The target is the transcriptional activator hap3 from Rozella allomycis, and the binder is a 69-residue minibinder whose residues are numbered in order along its chain.

Target sequence: MDNQQHNTAESFEGFKENDRLLPIANVGRIMKSILPANAKIAKDAKESMQECVSEFICFITSEASDRCLAEKRKTMNAEDILVAMEALGFDNYVEILRKYMQKYKIASTAITNNTTPTDE

Starting binder sequence, the first parent: RSELAEEIARAFREIVENGGGSPKEKRDRVIAAMFAPFIAYLKEDNPGLSDEEVERIRERFFDLFRSVQ

Every structure described here is a computed model, and whether a substitution strengthens, weakens or leaves binding alone is likewise a computational judgement, not a measurement.

The first mutant carries one substitution, phenylalanine 12 to methionine, in the binder's helix 1. Judged against the parent, it is predicted to confer diminished binding to the target. In the parent, Phe12 packs against Glu55, Phe56 and Phe59 of the target. The model cannot place Met12 with any certainty, so its new contacts are unknown. A likely reason for the loss is that methionine has no aromatic ring to set against the two target phenylalanines. The parent stays as it is.

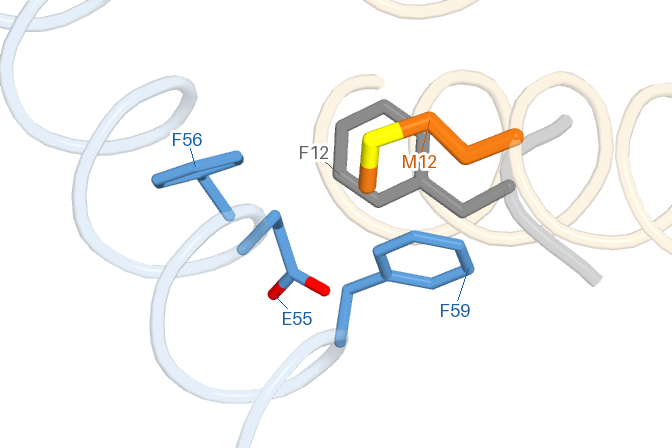
Phenylalanine 12 to methionine on the binder, with the old side chain in gray, the new one in orange and target residues Glu55, Phe56 and Phe59 in blue. Here and below, any dashes link polar atoms that lie close in one sampled model; the text counts only contacts that most of the models share.

The next mutant combines arginine 1 to methionine, in the leading loop, with phenylalanine 38 to tyrosine and aspartate 45 to methionine, both in helix 2. Together these substitutions are a predicted loss for binding. In the parent, Arg1 forms a salt bridge with target Glu55, Phe38 packs on target Met31, Ile34 and Leu35, and the Asp45 side chain hydrogen-bonds to the backbone of target Ala42. None of the three replacements is placed reliably. Methionine can carry neither the charge of Arg1 nor that of Asp45, which may contribute, but the mutant cannot say which substitution matters most. None is kept.

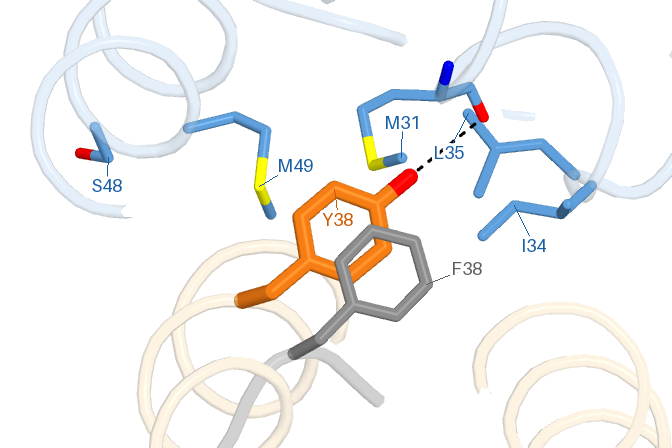
Phenylalanine 38 to tyrosine on the binder, near target residues Met31, Ile34, Leu35, Ser48 and Met49.

Another triple mutant takes serine 2 to lysine in the leading loop, phenylalanine 38 to aspartate in helix 2 and phenylalanine 61 to tryptophan in helix 3. Where these substitutions are made, this binder's predicted affinity slips a long way. Ser2 starts with a hydrogen bond to target Glu51, Phe38 lies on Met31, Ile34 and Leu35, and Phe61 packs on Ile34 and Met49. The positions of the new side chains are all uncertain. Putting a charged aspartate among greasy target residues is a plausible cause, though the other two changes could share the blame. The parent is unchanged.

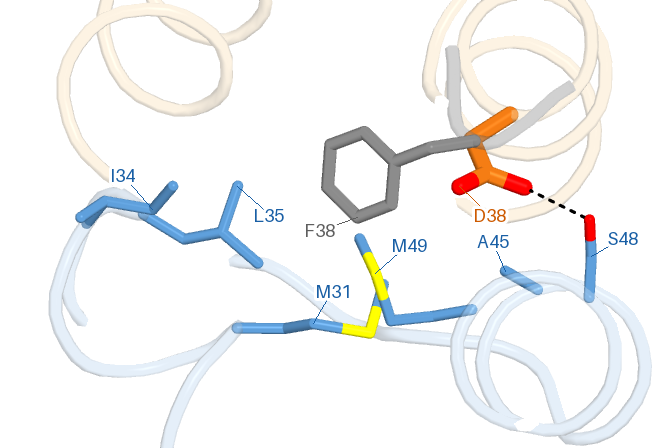
Phenylalanine 38 to aspartate on the binder, near target residues Met31, Ile34, Leu35, Ala45, Ser48 and Met49.

The following mutant brings together leucine 4 to histidine and alanine 5 to arginine, neighbors in helix 1, and asparagine 46 to tryptophan, in the loop after helix 2. If the binder takes on these substitutions, its engagement with the target will likely be impaired. Leu4 packs on target Ser48 and Glu51, and the small Ala5 on Glu55. Asn46 touches Ala39 and Lys40, and its side chain hydrogen-bonds to the Lys40 backbone. The model leaves all three replacements poorly defined. Each is bulkier or more polar than what it replaces, so crowding is possible, but no single change can be singled out. All three are dropped.

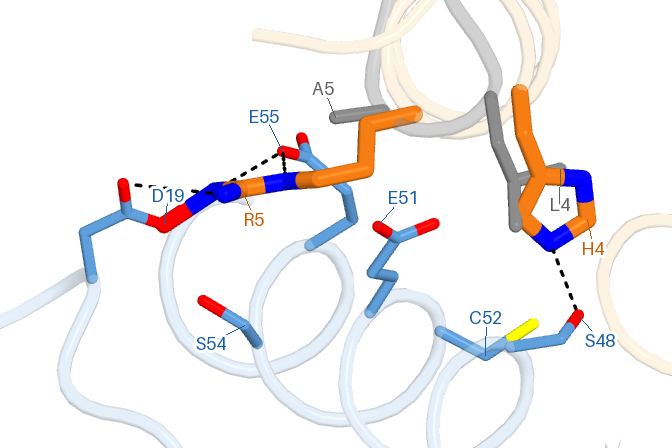
Leucine 4 to histidine and alanine 5 to arginine on the binder, near target residues Asp19, Ser48, Glu51, Cys52, Ser54 and Glu55.

A single substitution comes next: valine 30 to isoleucine, in helix 2. Judged against the parent, it is predicted to confer improved binding to the target. Val30 packs on target Phe56 and Phe59; Ile30 packs on Phe56 and Phe90. Elsewhere, Phe38 gains contact with Met49, while Leu4 loses Glu51. The likely benefit is size, since isoleucine offers a little more greasy surface to a part of the target lined with phenylalanines. Ile30 is carried forward into the new parent.

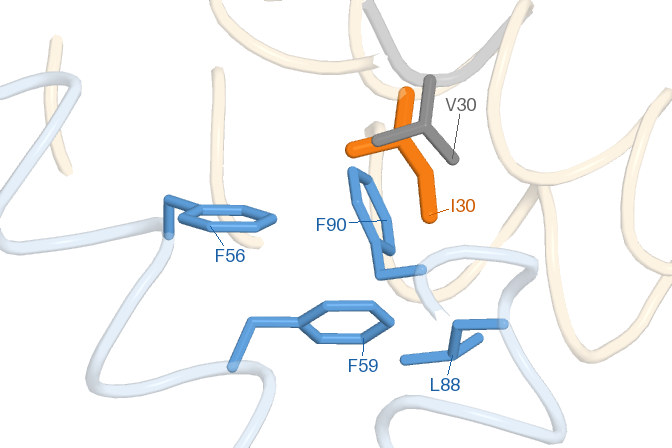
Valine 30 to isoleucine on the binder, near target residues Phe56, Phe59, Leu88 and Phe90.

Serine 2 to lysine now appears alone in the leading loop. It is a predicted loss for binding. The Ser2 side chain hydrogen-bonds to target Glu51, whereas Lys2 settles into no lasting contact with the target. Asp45 also loses its hydrogen bond to the Ala42 backbone. On charge alone, lysine might be expected to suit a glutamate; the model suggests instead that this long side chain does not replace the compact serine's hydrogen bond. Ser2 remains in the parent.

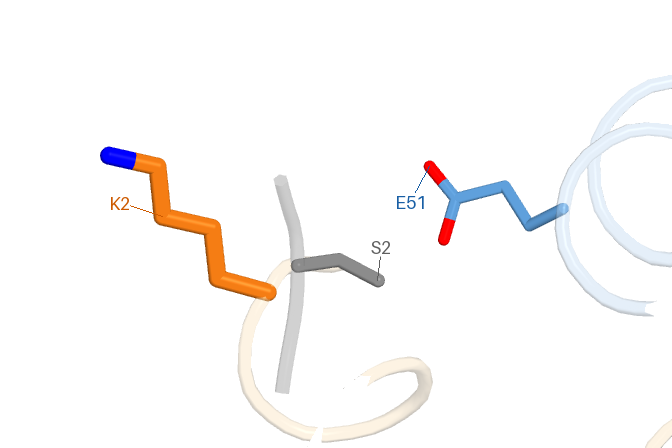
Serine 2 to lysine on the binder, near target residue Glu51.

In helix 3, the next mutant changes phenylalanine 65 to tyrosine. Where this substitution is made, this binder's predicted affinity slips. Phe65 packs on target Phe90, and Tyr65 keeps that contact and adds Tyr93. Arg27 gains a side-chain hydrogen bond to the Gly89 backbone, Met34 reaches Val53 and Pro37 reaches Cys52, while Phe38 loses Ile34 and Asp45 loses Ala42. That tally does not explain the result. One possibility is that the added hydroxyl, a polar group, is poorly served beside greasy neighbors. Phe65 stays.

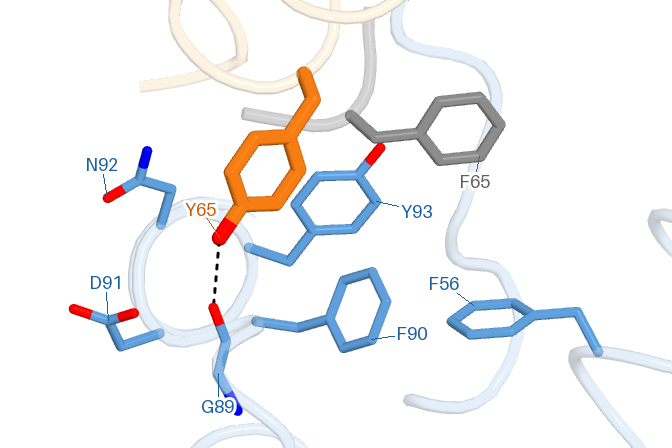
Phenylalanine 65 to tyrosine on the binder, near target residues Phe56, Gly89, Phe90, Asp91, Asn92 and Tyr93.

Three substitutions arrive together in the next mutant: proline 23 to glutamine in helix 2, asparagine 46 to glutamine in the loop after it, and phenylalanine 61 to methionine in helix 3. If the binder takes them on, its engagement with the target will likely be severely impaired. Pro23 only grazes target residues Glu86 to Gly89. Asn46 contacts Ala39 and Lys40 and hydrogen-bonds to the Lys40 backbone, and Phe61 packs on Ile34 and Met49. The new side chains cannot be located dependably. Losing the ring of Phe61 may hurt, but the three effects cannot be separated. The parent keeps its original residues.

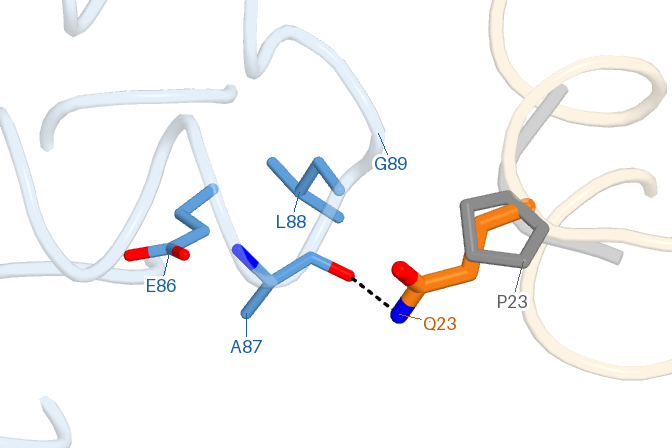
Proline 23 to glutamine on the binder, near target residues Glu86, Ala87, Leu88 and Gly89.

Near the binder's far end, in the loop after helix 3, serine 67 becomes glycine. Judged against the parent, this substitution is predicted to confer improved binding to the target. Ser67 makes only marginal contact with target Asn92 and Tyr93, and Gly67 is just as marginal, with Ile96 added. The one other gain is Phe65 packing on Met49. These small differences do not really account for the improvement; glycine's lack of a side chain may simply let the loop settle more easily. Gly67 joins Ile30 in the parent.

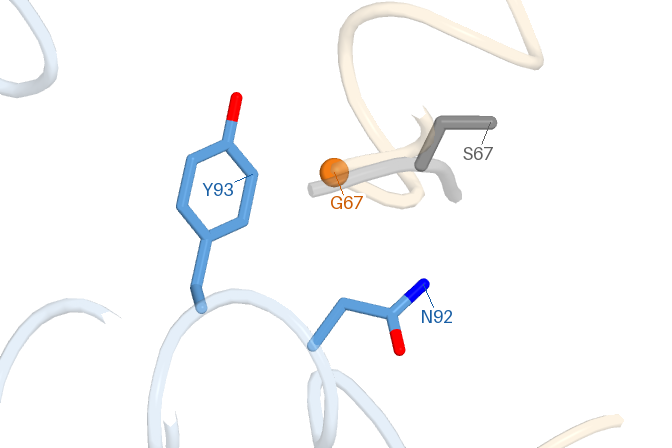
Serine 67 to glycine on the binder, near target residues Asn92 and Tyr93.

Phenylalanine 12 to methionine returns, now in the updated parent. It is a large predicted loss for binding. This time the side chain is resolved, and Met12 touches the same target residues as Phe12: Glu55, Phe56 and Phe59. Around it, Phe35 gains Met49, Phe38 trades Ile34 for Ala45, Arg60 gains a side-chain hydrogen bond to the Ile34 backbone, and Phe65 loses Met49. Keeping the same neighbors is evidently not enough, which fits the idea that the aromatic ring itself matters. Phe12 is retained.

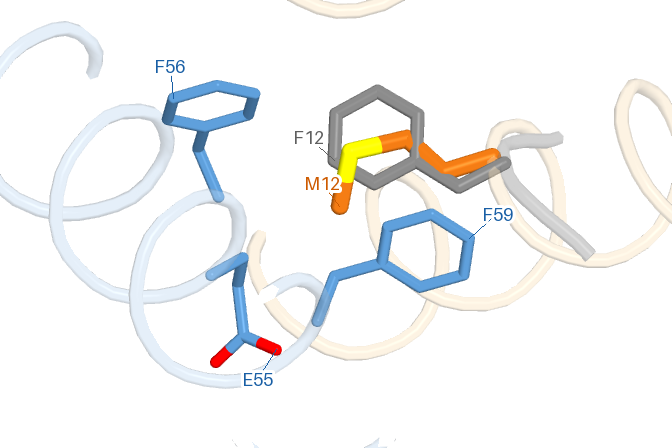
Phenylalanine 12 to methionine on the binder in the updated parent, near target residues Glu55, Phe56 and Phe59.

Helix 3 is the site of the next substitution, leucine 64 to phenylalanine. Where it is made, this binder's predicted affinity is preserved. Leu64 packs on target Ile30, and its backbone hydrogen-bonds to Tyr93. Phe64 keeps both and adds Ile34, while Phe38 loses Ile34 and Asn46 loses Ala39. The larger greasy side chain seems to gain about as much as is lost elsewhere. With no advantage predicted, the parent keeps Leu64.

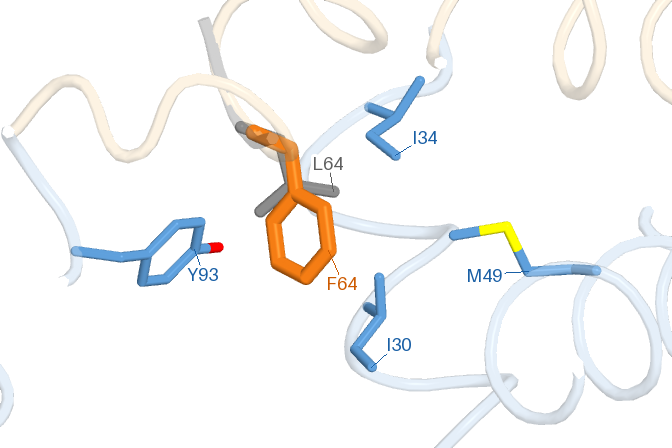
Leucine 64 to phenylalanine on the binder, near target residues Ile30, Ile34, Met49 and Tyr93.

The next mutant changes aspartate 45 to asparagine, near the end of helix 2. If the binder takes on this substitution, its engagement with the target will likely be impaired. Asp45 packs on target Ala42; Asn45 makes only slight contact with Lys40, Ala42 and Ala45. The two side chains are nearly the same size, so the difference is chiefly charge, and a neutral residue gives up any attraction to the nearby target lysine. Asp45 stays in place.

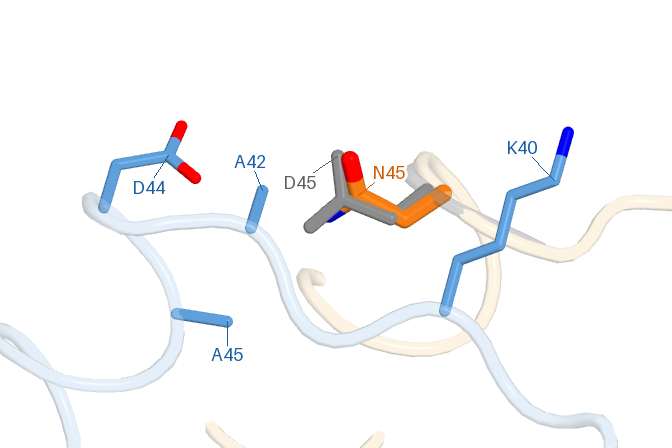
Aspartate 45 to asparagine on the binder, near target residues Lys40, Ala42, Asp44 and Ala45.

A triple mutant follows: leucine 4 to methionine in helix 1, tyrosine 41 to threonine in helix 2 and valine 68 to glutamate in the trailing loop. Judged against the parent, these substitutions together are predicted to confer improved binding to the target. Leu4 packs on target Ser48, and Met4 adds Glu51. Tyr41 packs on Ala45 and Ser48; Thr41 packs on Asp44 and Ser48. Position 68 scarcely meets Asn92 either way. Ile30 gains Phe59 and Leu88, but Asn46 loses Ala39, Phe61 loses Ile34, and Asp45 now sits near the like-charged Asp44. The wider contacts of Ile30 may help, though the credit cannot be divided. All three substitutions enter the parent.

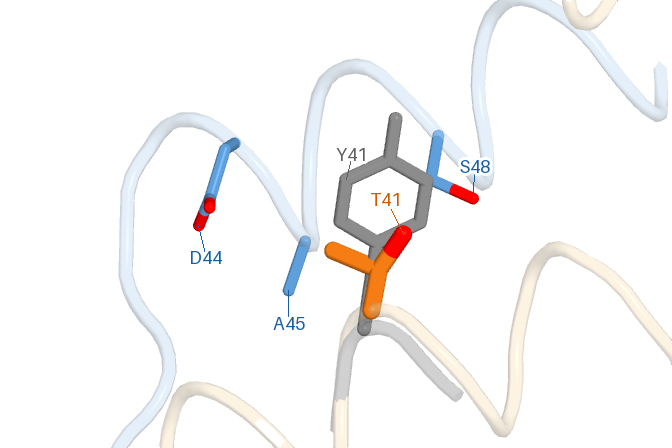
Tyrosine 41 to threonine on the binder, near target residues Asp44, Ala45 and Ser48.

In helix 3, arginine 60 is now changed to asparagine. This substitution is predicted to be binding-neutral. Arg60 packs on target Ile34; Asn60 does too, and its side chain also hydrogen-bonds to the Ile34 backbone. Elsewhere, Lys24 gains a salt bridge with target Asp91. These additions bring no predicted benefit, perhaps because asparagine gives up arginine's length and charge in exchange. The parent keeps Arg60.

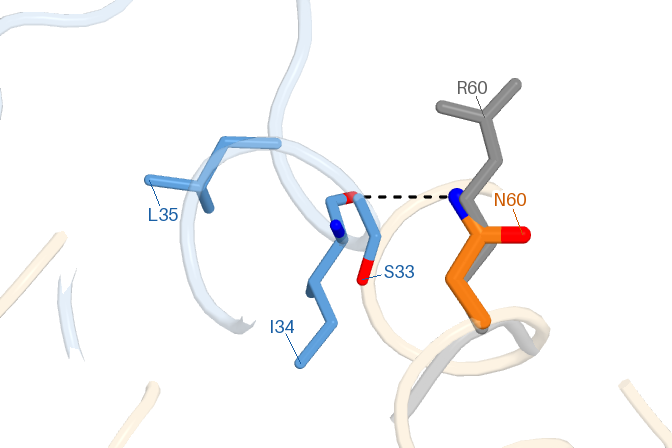
Arginine 60 to asparagine on the binder, near target residues Ser33, Ile34 and Leu35.

Phenylalanine 12 to methionine is made once more, in the parent that now holds Met4, Thr41 and Glu68. Where it is made, this binder's predicted affinity slips far. Met12 keeps Glu55 and Phe59 but loses Phe56. Ile30 loses Leu88 and Phe90, and a backbone-to-backbone hydrogen bond between Arg27 and target Leu88 disappears. New contacts from Phe35 to Met49, Phe38 to Ala45 and Asn46 to Ala39 do not make up for this. Again, the missing aromatic ring is the simplest explanation. Phe12 stays.

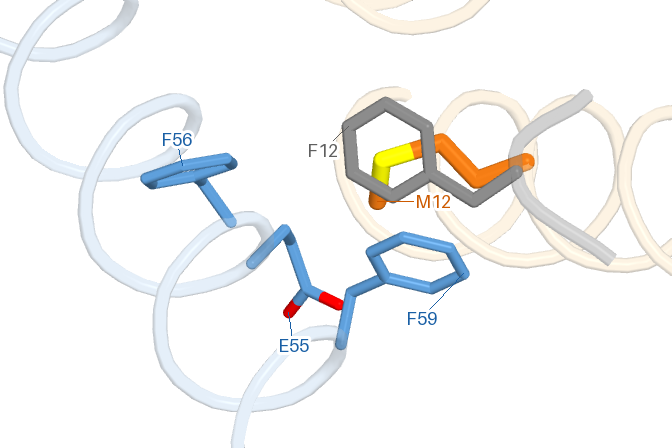
Phenylalanine 12 to methionine on the binder carrying Met4, Thr41 and Glu68, near target residues Glu55, Phe56 and Phe59.

Alanine 5 to glycine, in helix 1, is the next substitution. If the binder takes it on, its engagement with the target will likely be preserved. Ala5 packs on target Glu55, while Gly5 only skims Glu51 and Glu55. Removing a single methyl group changes little surface, which fits the flat result. The parent keeps Ala5.

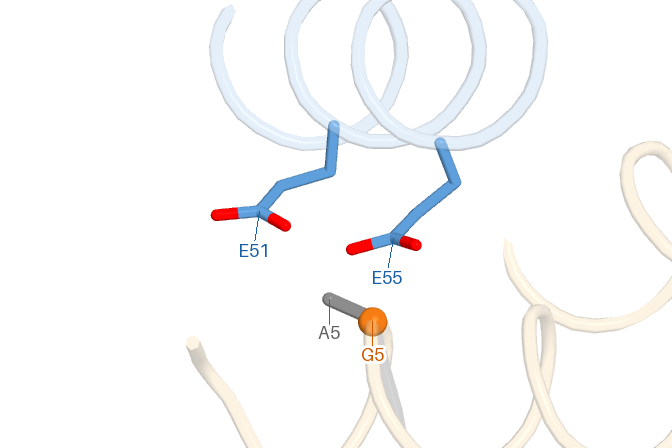
Alanine 5 to glycine on the binder, near target residues Glu51 and Glu55.

Helix 2 then receives lysine 26 to leucine. Judged against the parent, this substitution is predicted to confer greatly diminished binding to the target. Lys26 hardly meets target Leu88, whereas Leu26 packs against it. Phe35 also gains Met49, Phe38 gains Ala45 and Phe61 gains Ile34, with only the contact between Phe65 and Phe56 lost. On contacts alone this looks favorable, so they do not explain the drop; the loss of lysine's positive charge is one possible factor. Lys26 remains.

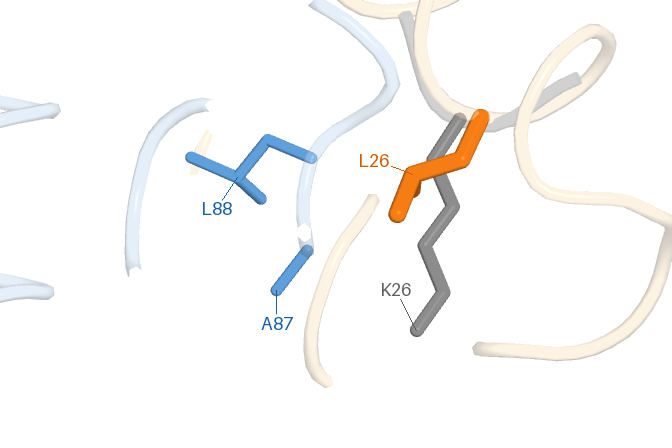
Lysine 26 to leucine on the binder, near target residues Ala87 and Leu88.

Another mutant joins phenylalanine 12 to methionine with aspartate 45 to asparagine and arginine 60 to asparagine. Together these substitutions are a large predicted loss for binding. Met12 again keeps Glu55 and Phe59 without Phe56. Asn45 packs on target Ala42 and hydrogen-bonds to Asp44, replacing a close approach of like charges, and Asn60 hydrogen-bonds to the Ile34 backbone. As in the single mutant, Ile30 loses Leu88 and Phe90, and Arg27 loses its backbone bond to Leu88. The polar gains do not rescue the binder, and the loss of the Phe12 ring, already costly alone in this parent, is a likely contributor. None of the three is kept.

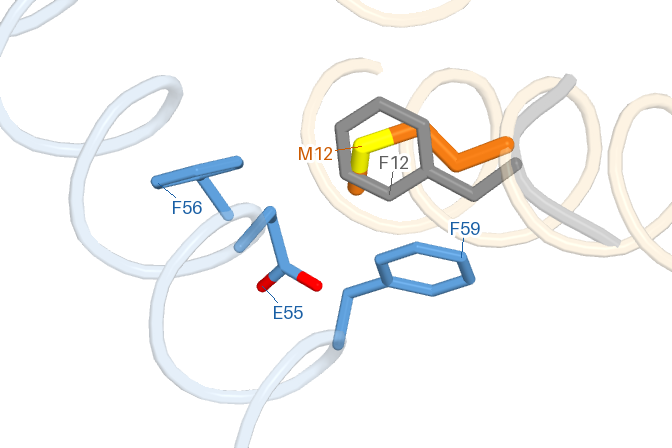
Phenylalanine 12 to methionine on the binder that also carries Asn45 and Asn60, near target residues Glu55, Phe56 and Phe59.

The best design overall is therefore the parent carrying Ile30, Gly67, Met4, Thr41 and Glu68, and its predicted binding is far better than that of the starting binder.

Final binder sequence: RSEMAEEIARAFREIVENGGGSPKEKRDRIIAAMFAPFIATLKEDNPGLSDEEVERIRERFFDLFRGEQ

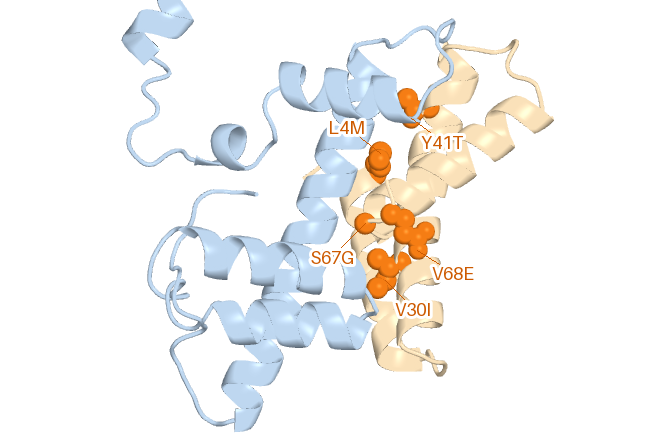
The whole final complex, with the target in pale blue, the binder in pale orange and the side chains that differ from the start shown as orange spheres.

What the predictions favor, for this target, is a greasy and partly aromatic core with selective polar contacts at its edge. Position 12 gives the clearest lesson: it wants phenylalanine against target Phe56 and Phe59, and methionine is predicted to be worse in every parent tried. Position 30 favors isoleucine over valine, facing the same phenylalanines along with Leu88 and Phe90. Position 65 favors phenylalanine over tyrosine, even though tyrosine appears to make more contacts.

At the edge, position 2 favors a small hydrogen-bonding serine beside Glu51 rather than a lysine. Position 45 favors aspartate over asparagine when tested alone, though that test predates Thr41 and the close approach to Asp44. Position 26 favors lysine over leucine, and position 67 favors glycine over serine, for reasons the contacts leave open. Met4, Thr41 and Glu68 are favored only as a set.

Some positions are forgiving: leucine or phenylalanine at 64, arginine or asparagine at 60, and alanine or glycine at 5 are predicted to be about equal. Changes at 1, 23, 38, 46 and 61 appear only in losing combinations, so keeping the original residues there is the cautious choice, not a proven need. Above all, the predictions advise against trading away the ring at position 12, and against judging a substitution by its number of contacts alone.